Engineer: The target is a GNAT family N-acetyltransferase from Pseudomonadota: MAVRTLLAADLEQASRICMAAFMGSVADSLTPVGIETFSRIASVEGFRTRMSHDNLMLVFEQQDRIVGVAELKEGRHVAMLFVDPAAQQQGIGKALMAAMIDHARVDVLSVSASLSSVPAYERYGFACAGEAAESSGLRYQPMNMQLMARP

The starting design is a 73-residue minibinder: GVAEKARKISERNKELLIIFLEIIEKAQRAVRQGMSRRRARRRARREIRNFANFAGARPEDLQRMLEILDQLV

Co-folded model of the target and the binder:
């Protein structure tokens, strides 16, 4: 089983994976302000702080290495979903998304998707919800996904 | 004070409070540099709403943020 809960020992790797994925694929936010903002969110201290609250944090582990990171805020909002650029096209994002859906506590999940990631979220079942916007240098597209009725 | 009220907004958004406070400081600085308070508040409200939407904040936490803005600007 490759998806598991993020542990304190994972924090440095998780931060590196998120930064690598951001730098490699979130071109719409690659300005000094956007990089600084994301660096705070994806810092070890940022992760540590959120671990102590209602945030489900998952990693995808492959051969003793973390290659994917996901975060579900309060069972309702996808706060992070990043896959190591070197490990893409292996269903890692889909597996992390499925795990987050299993822990959802609402009928509608939300995400603030980077503009480059909108197609991936559409494949997971999200649809755009309003106009793209920008906060603190991070450009994003709000998206929602209606979940199937749960047993 | 203000910092204490910001800490009380919500533990759910605690890690992003720095960004919220930076928006407030920017508005306060704009007023010190000659922008009207009304104009500075309007701009800051838009920025705070965008931040809350980005961060997935709950409506009640957004309301608290806007109330703090109105007290400080």
């Amino acid at each position: 089983m490759a998806v598991r809960t993020l542990l304190a020992a994972d924090l440095e790797q998780a931060s590196r994976i998120c930064m690598a994925a951001f730098m490699g694929s979130v071109a719409d936010s690659l300005t000094p302000v956007g990089i600084e903002t994301f660096s705070r969110i994806a810092s070890v201290e940022g992760f540590r702080t959120r671990m102590s609250h209602d945030n489900l944090m998952l990693v995808f582990e492959q051969q003793d290495r973390i290659v994917g990171v996901a975060e579900l805020k309060e069972g309702r909002h996808v706060a992070m979903l990043f896959v190591d650029p070197a490990a893409q096209q292996q269903g890692i994002g889909k597996a992390l998304m499925a795990a987050m859906i299993d822990h959802a506590r609402v009928d509608v999940l939300s995400v603030s998707a980077s503009l480059s990631s909108v197609p991936a979220y559409e494949r997971y079942g999200f649809a755009c919800a309003g106009e793209a916007a920008e906060s603190s240098g991070l450009r994003y597209q709000p998206m929602n996904m209606q979940l199937m009725a749960r047993p | 004070g203000v910092a204490e009220k910001a800490r009380k907004i919500s533990e759910r958004n605690k890690e992003l409070l720095i960004i919220f406070l930076e928006i407030i400081e920017k508005a306060q600085r704009a007023v010190r540099q000659g922008m009207s308070r009304r104009r500075a508040r309007r701009r800051a409200r838009r920025e705070i709403r965008n931040f809350a939407n980005f961060a997935g904040a709950r409506p009640e936490d957004l309301q608290r943020m806007l109330e703090i803005l109105d007290q400080l600007v």

How does it sit?

Analyst: All the structures and outcomes here are model predictions rather than laboratory measurements. On binder helix 3, F54 nestles among target I41, S112, S135, L138 and Y140, while binder N50 and N53 hydrogen-bond to target Y140. On helix 2, E15 rests against target T49 and R50, and E22 forms a salt bridge with target R40. Binder R12, on helix 1, and G56, in a loop, make backbone hydrogen bonds with target K73 and R76, respectively.

Engineer: What does N13->D do in the first round?

Analyst: Predicted affinity rises sharply, and this becomes the working design. The loop asparagine only grazes target K73, whereas aspartate, similar in size but negatively charged, forms a salt bridge with it. Binder R12 shifts its backbone hydrogen bond from target K73 to target H53, and binder N53 loses one with target S112. The new charge pair probably outweighs that loss.

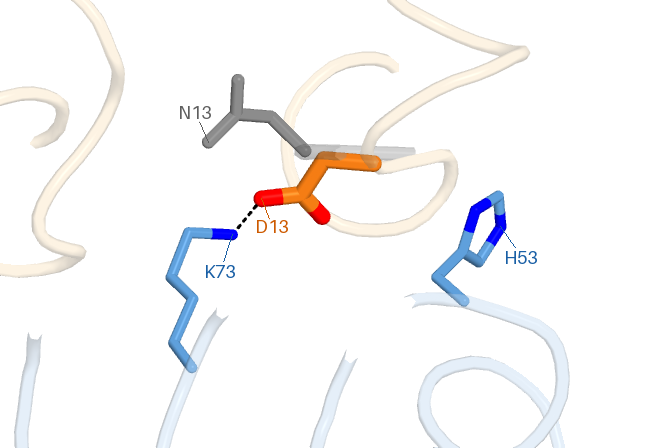
N13->D near target H53 and K73, with the old side chain gray, the new one orange and target residues blue. The close-ups each come from a single predicted structure, whose polar contacts are dashed; some don't hold up in repeat predictions, and the text doesn't count them.

Engineer: And R12->K + A55->H?

Analyst: The pair underperforms badly in silico and is dropped. Beforehand, binder R12 contacts target H53 and E74, and A55, on helix 3, just brushes target K73 and H77. The variant cannot be placed reliably. Histidine may be too bulky for alanine's space, but neither mutation is tested alone.

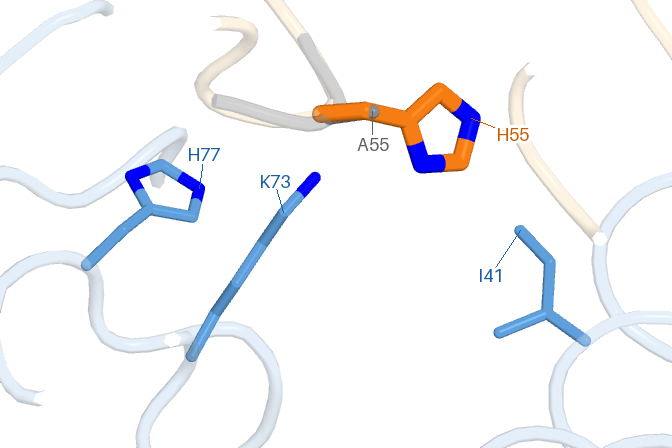
A55->H with target I41, K73 and H77.

Engineer: What about K14->E + E25->R, both on helix 2?

Analyst: Predicted affinity is lower, so the working design stays. Glutamate at 14 keeps lysine's contact with target T49 and adds target H53, while position 25 has no lasting target contact either way. The contacts don't explain the decline, and either charge reversal could be responsible.

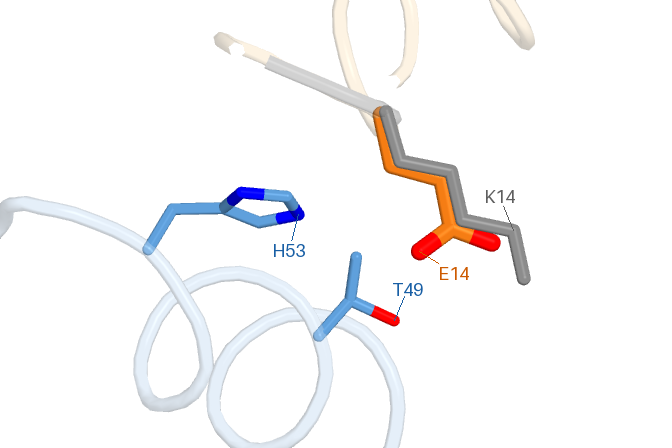
K14->E beside target T49 and H53.

Engineer: How does N53->Q fare on binder helix 3?

Analyst: It is computed to be favorable and is carried forward. Glutamine keeps the hydrogen bond to target Y140, restores the backbone bond with target S112, and now lies against target Y140 and P142. Its extra methylene plausibly gives it the reach to cover this strand surface.

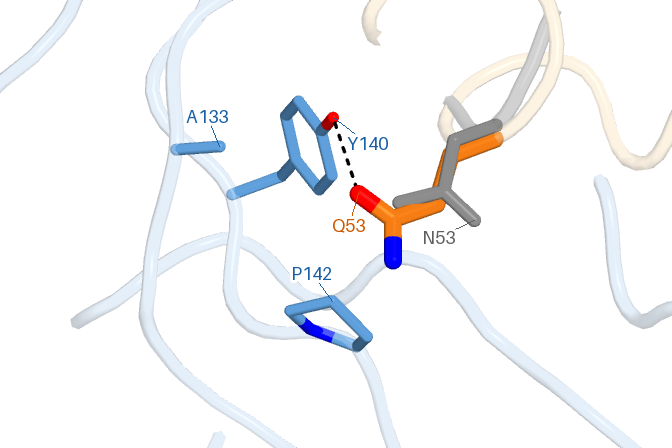
N53->Q with target A133, Y140 and P142.

Engineer: What happens with A55->Q?

Analyst: Predicted affinity falls, and alanine stays. Glutamine makes a backbone hydrogen bond with target K73, where alanine only skims target K73 and H77. Accommodating a larger side chain may cost more than the bond returns, which would also fit the earlier histidine variant.

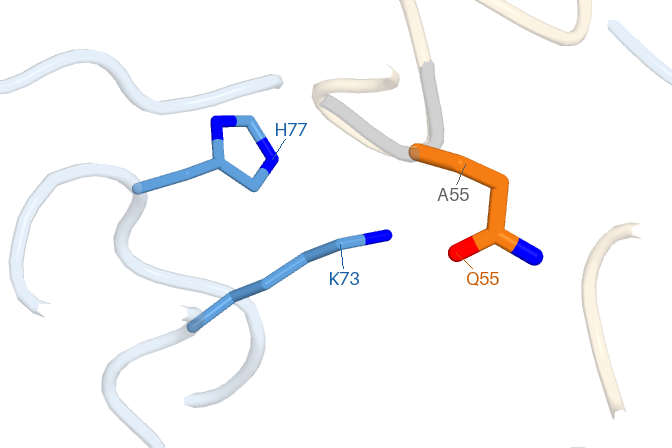
A55->Q beside target K73 and H77.

Engineer: And E15->D on helix 2?

Analyst: It underperforms the working design in silico and is set aside. Both acids form a salt bridge with target R50, but only glutamate also rests against that residue. Length therefore seems to matter here as well as charge.

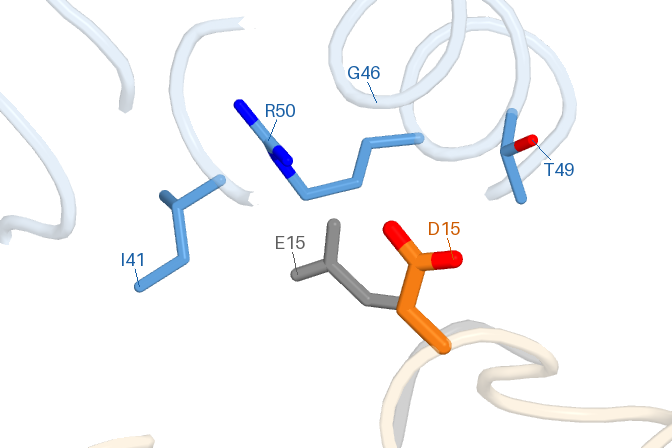
E15->D with target I41, G46, T49 and R50.

Engineer: What comes of I18->D + Q53->K?

Analyst: The combination is computed to be unfavorable, so neither is kept. Lysine retains the contacts with target S112 and P142 but loses both the hydrogen bond and the packing with target Y140. Binder position 18 has no consistent target contact before or after, though aspartate is a poor helix former and could unsettle helix 2. Either effect might contribute.

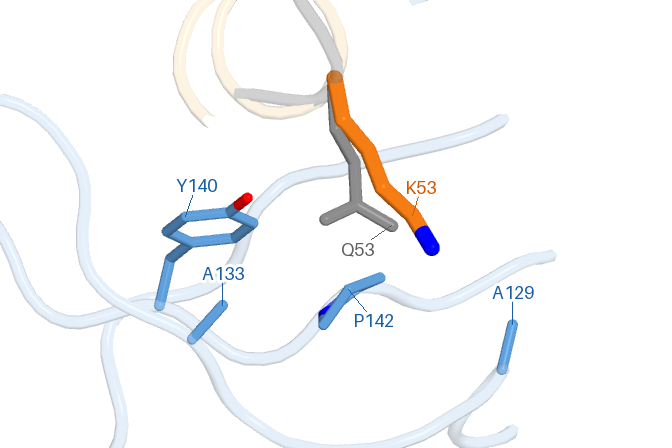
Q53->K with target A129, A133, Y140 and P142.

Engineer: How about K14->H?

Analyst: Predicted affinity is essentially unchanged, and lysine stays. Histidine still leans on target T49 and adds a backbone hydrogen bond with target H53. Elsewhere, binder E15 reaches target I41, and binder E47 and F51 engage target S135 as F54 lets go of it. These rearrangements bring no evident net benefit.

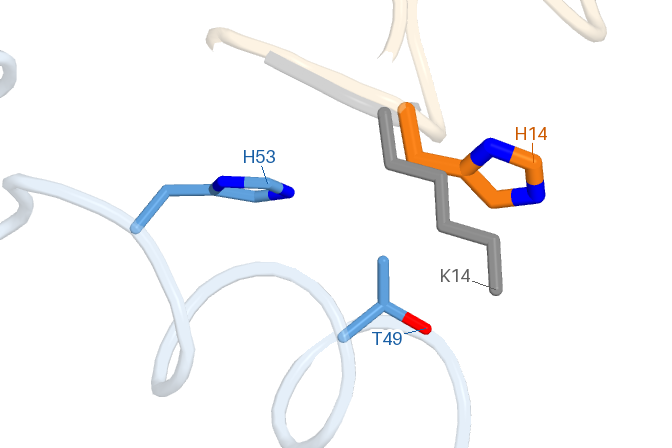
K14->H next to target T49 and H53.

Engineer: What does I19->F + F51->L give?

Analyst: Predicted affinity is higher, and both mutations enter the working design. On helix 2, isoleucine has no stable hold on the target, but phenylalanine lies across T37, R40 and I41 of a target helix. Leucine at 51, on helix 3, only grazes target S135, as its predecessor does. Binder K14 also gains a backbone hydrogen bond with target H53. The new aromatic packing is a plausible cause, although this round doesn't separate the two mutations.

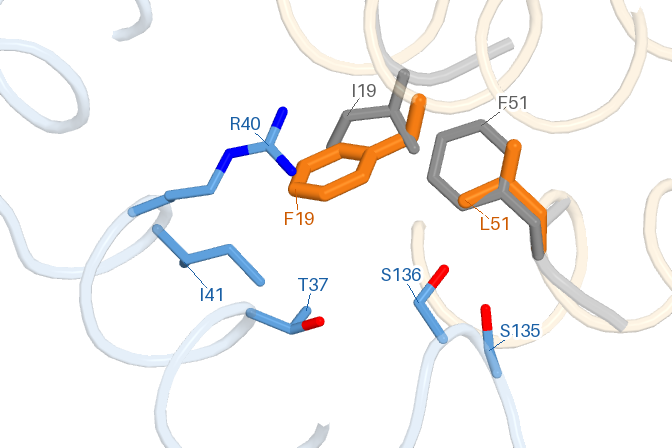
I19->F + F51->L with target T37, R40, I41, S135 and S136.

Engineer: And R58->M, in the loop after helix 3?

Analyst: It is computed to be roughly neutral, so arginine remains. Arginine forms a salt bridge with target E74 but sits near the positive target R76. Methionine gives up both the attraction and the repulsion and settles against R76, so the changes may cancel.

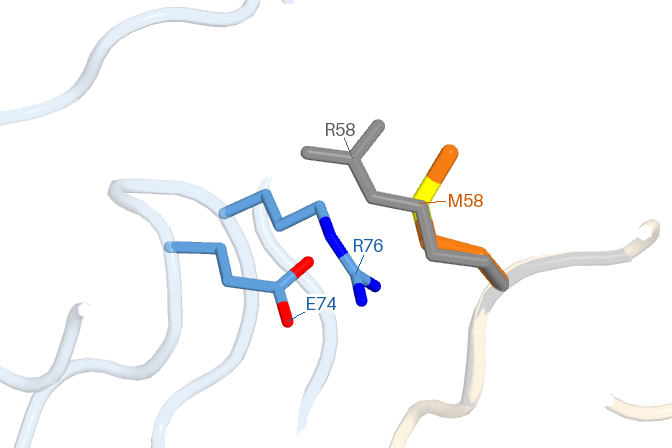
R58->M beside target E74 and R76.

Engineer: What is the effect of L51->S?

Analyst: Predicted affinity falls steeply, and leucine is retained. The variant has no dependable bound arrangement, which leucine's faint contact with target S135 doesn't explain. Perhaps a large hydrophobic residue here supports the binder's own fold, holding helix 3 in a way that small, polar serine cannot.

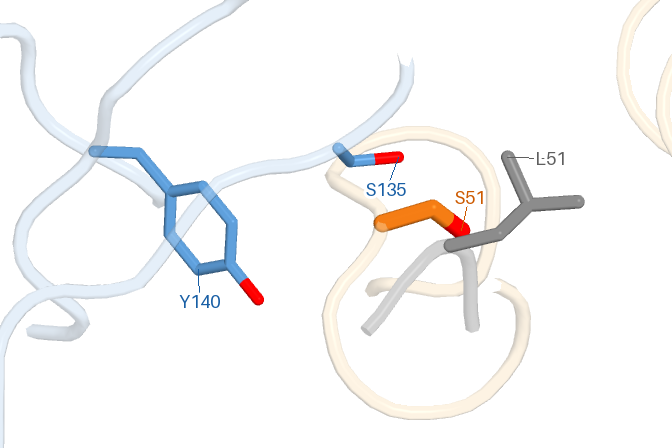
L51->S laid onto the working design's pose, with target S135 and Y140.

Engineer: What about N50->A on binder helix 3?

Analyst: Predicted affinity holds about level, and the mutation isn't adopted. Alanine loses asparagine's hydrogen bond to the backbone of target E134 but keeps the backbone bond with target Y140. The side-chain bond appears to add little, possibly because water competes for it.

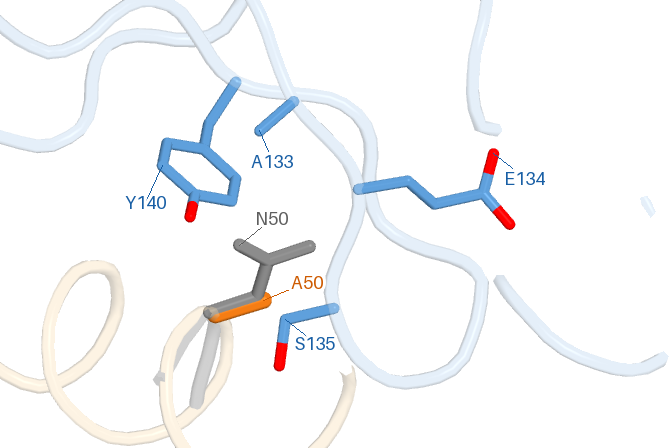
N50->A with target A133, E134, S135 and Y140.

Engineer: How does L51->N compare?

Analyst: It is computed to be strongly unfavorable and is discarded. Again, replacing a leucine that hardly meets target S135 leaves the binder's placement uncertain. Asparagine is close to leucine in size, and phenylalanine is tolerated here, so the likelier requirement is hydrophobic character.

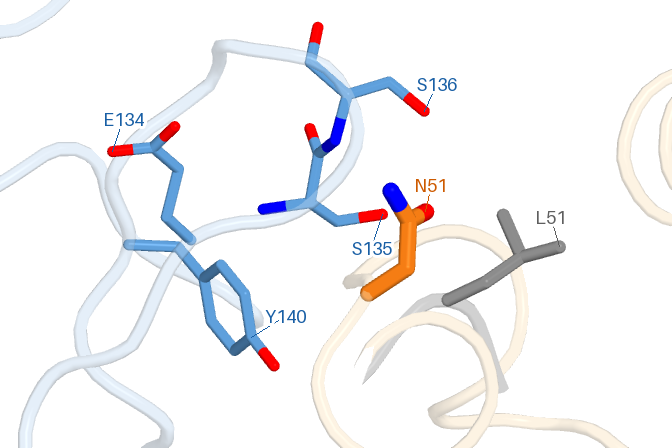
L51->N overlaid on the working design's pose, with target E134, S135, S136 and Y140.

Engineer: And E22->R on helix 2?

Analyst: It roughly ties in silico, so glutamate stays. The salt bridge with target R40 gives way to one with target E36, while the new arginine lies against R40 despite their like charges. With both charges available on this patch, the switch of partner may compensate.

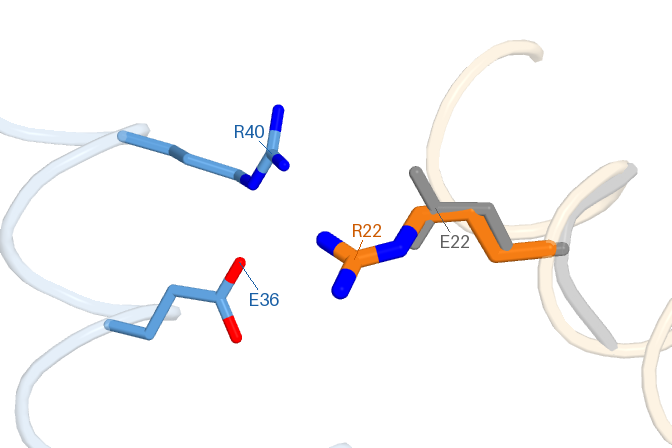
E22->R near target E36 and R40.

Engineer: What does R12->T do?

Analyst: Predicted affinity hardly moves, and the working design is unchanged. Threonine keeps the backbone hydrogen bond with target H53 but lacks arginine's packing against target E74, and binder K14 loses its own bond with target H53. A backbone interaction can survive a change of side chain, which may explain the tolerance.

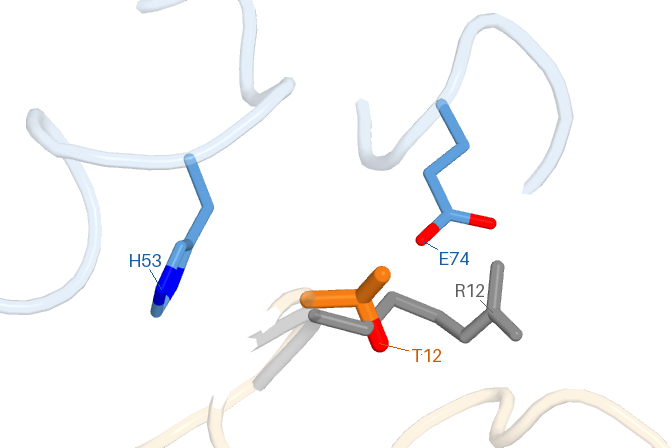
R12->T with target H53 and E74.

Engineer: How does E22->H turn out?

Analyst: It is computed to make little difference and isn't carried forward. Histidine loses the salt bridge with target R40 and finds no regular partner. That suggests the bridge contributes little, a simpler reading of the arginine result too.

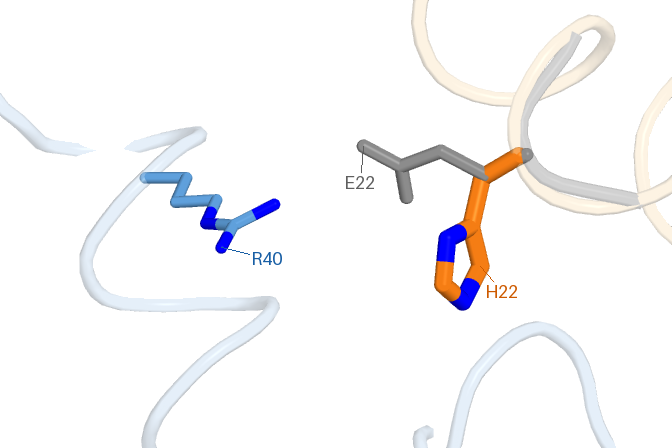
E22->H beside target R40.

Engineer: What about F19->T + Q53->M?

Analyst: Predicted affinity is much lower, and both are rejected. Threonine only brushes target R40 and S136, giving up the ring's packing on target T37, R40 and I41. Methionine keeps the backbone bond with target S112 and the packing on target Y140 and P142, but not the hydrogen bond to Y140. Binder K14 also loses its bond with target H53. Losing the ring may be costly, but the mutations aren't isolated.

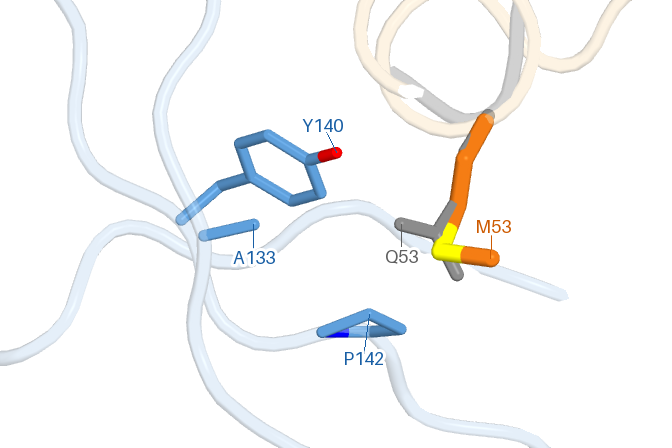
Q53->M with target A133, Y140 and P142.

Engineer: And R12->Y + Q53->I?

Analyst: The pair is about even with the working design in silico and isn't adopted. Tyrosine keeps the backbone bond with target H53 but not the contact with target E74. Isoleucine keeps the backbone bond with target S112 and covers target Y140 and P142, without hydrogen-bonding to Y140. Binder K14 loses its bond with target H53, and binder F54 its packing on target S112. Unless the mutations offset each other, packing at binder position 53 seems to matter more than the side-chain hydrogen bond.

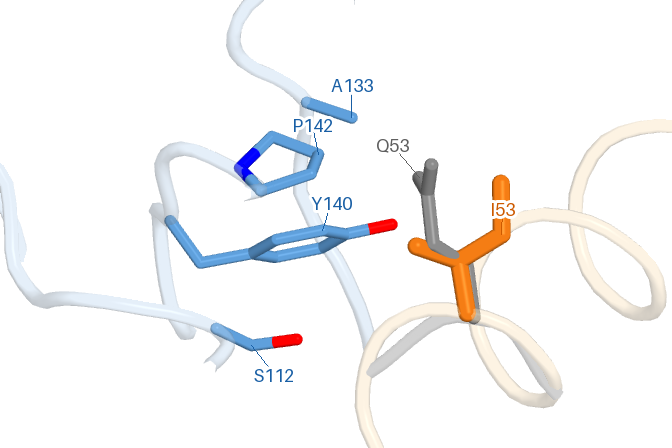
Q53->I with target S112, A133, Y140 and P142.

Engineer: Which design comes out best overall?

Analyst: The one carrying N13->D + I19->F + F51->L + N53->Q. Its predicted affinity is far higher than the starting design's, and its interface is modelled with confidence. Its sequence is: GVAEKARKISERDKELLIFFLEIIEKAQRAVRQGMSRRRARRRARREIRNLAQFAGARPEDLQRMLEILDQLV

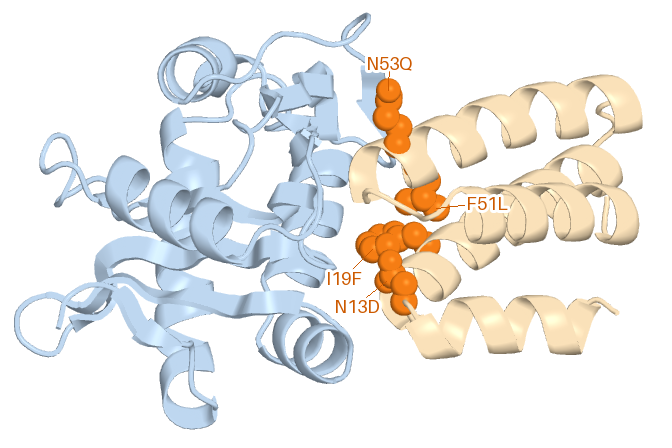
The whole final complex, with the target pale blue, the binder pale orange and the side chains that differ from the start as orange spheres.

Engineer: So what does this target want from a binder?

Analyst: The predictions favor an aspartate at binder position 13 to pair with target K73, and a glutamate at 15, long enough to both pair with and lie against target R50. At binder position 53 they favor a side chain that covers target Y140 and P142, as glutamine does. Phenylalanine at 19 suits the target helix bearing T37, R40 and I41, though that evidence comes from paired mutations. Binder F54 sits at the heart of the modelled interface but is never varied.

They also favor keeping binder position 51 hydrophobic and 55 small, even though both have little target contact. Positions 12, 22, 50 and 58 look more forgiving, and 14 accepts histidine. The changes to avoid, by these predictions, are polar residues at 51, added bulk at 55, a shorter acid at 15 and, less certainly, a small residue at 19 or lysine at 53.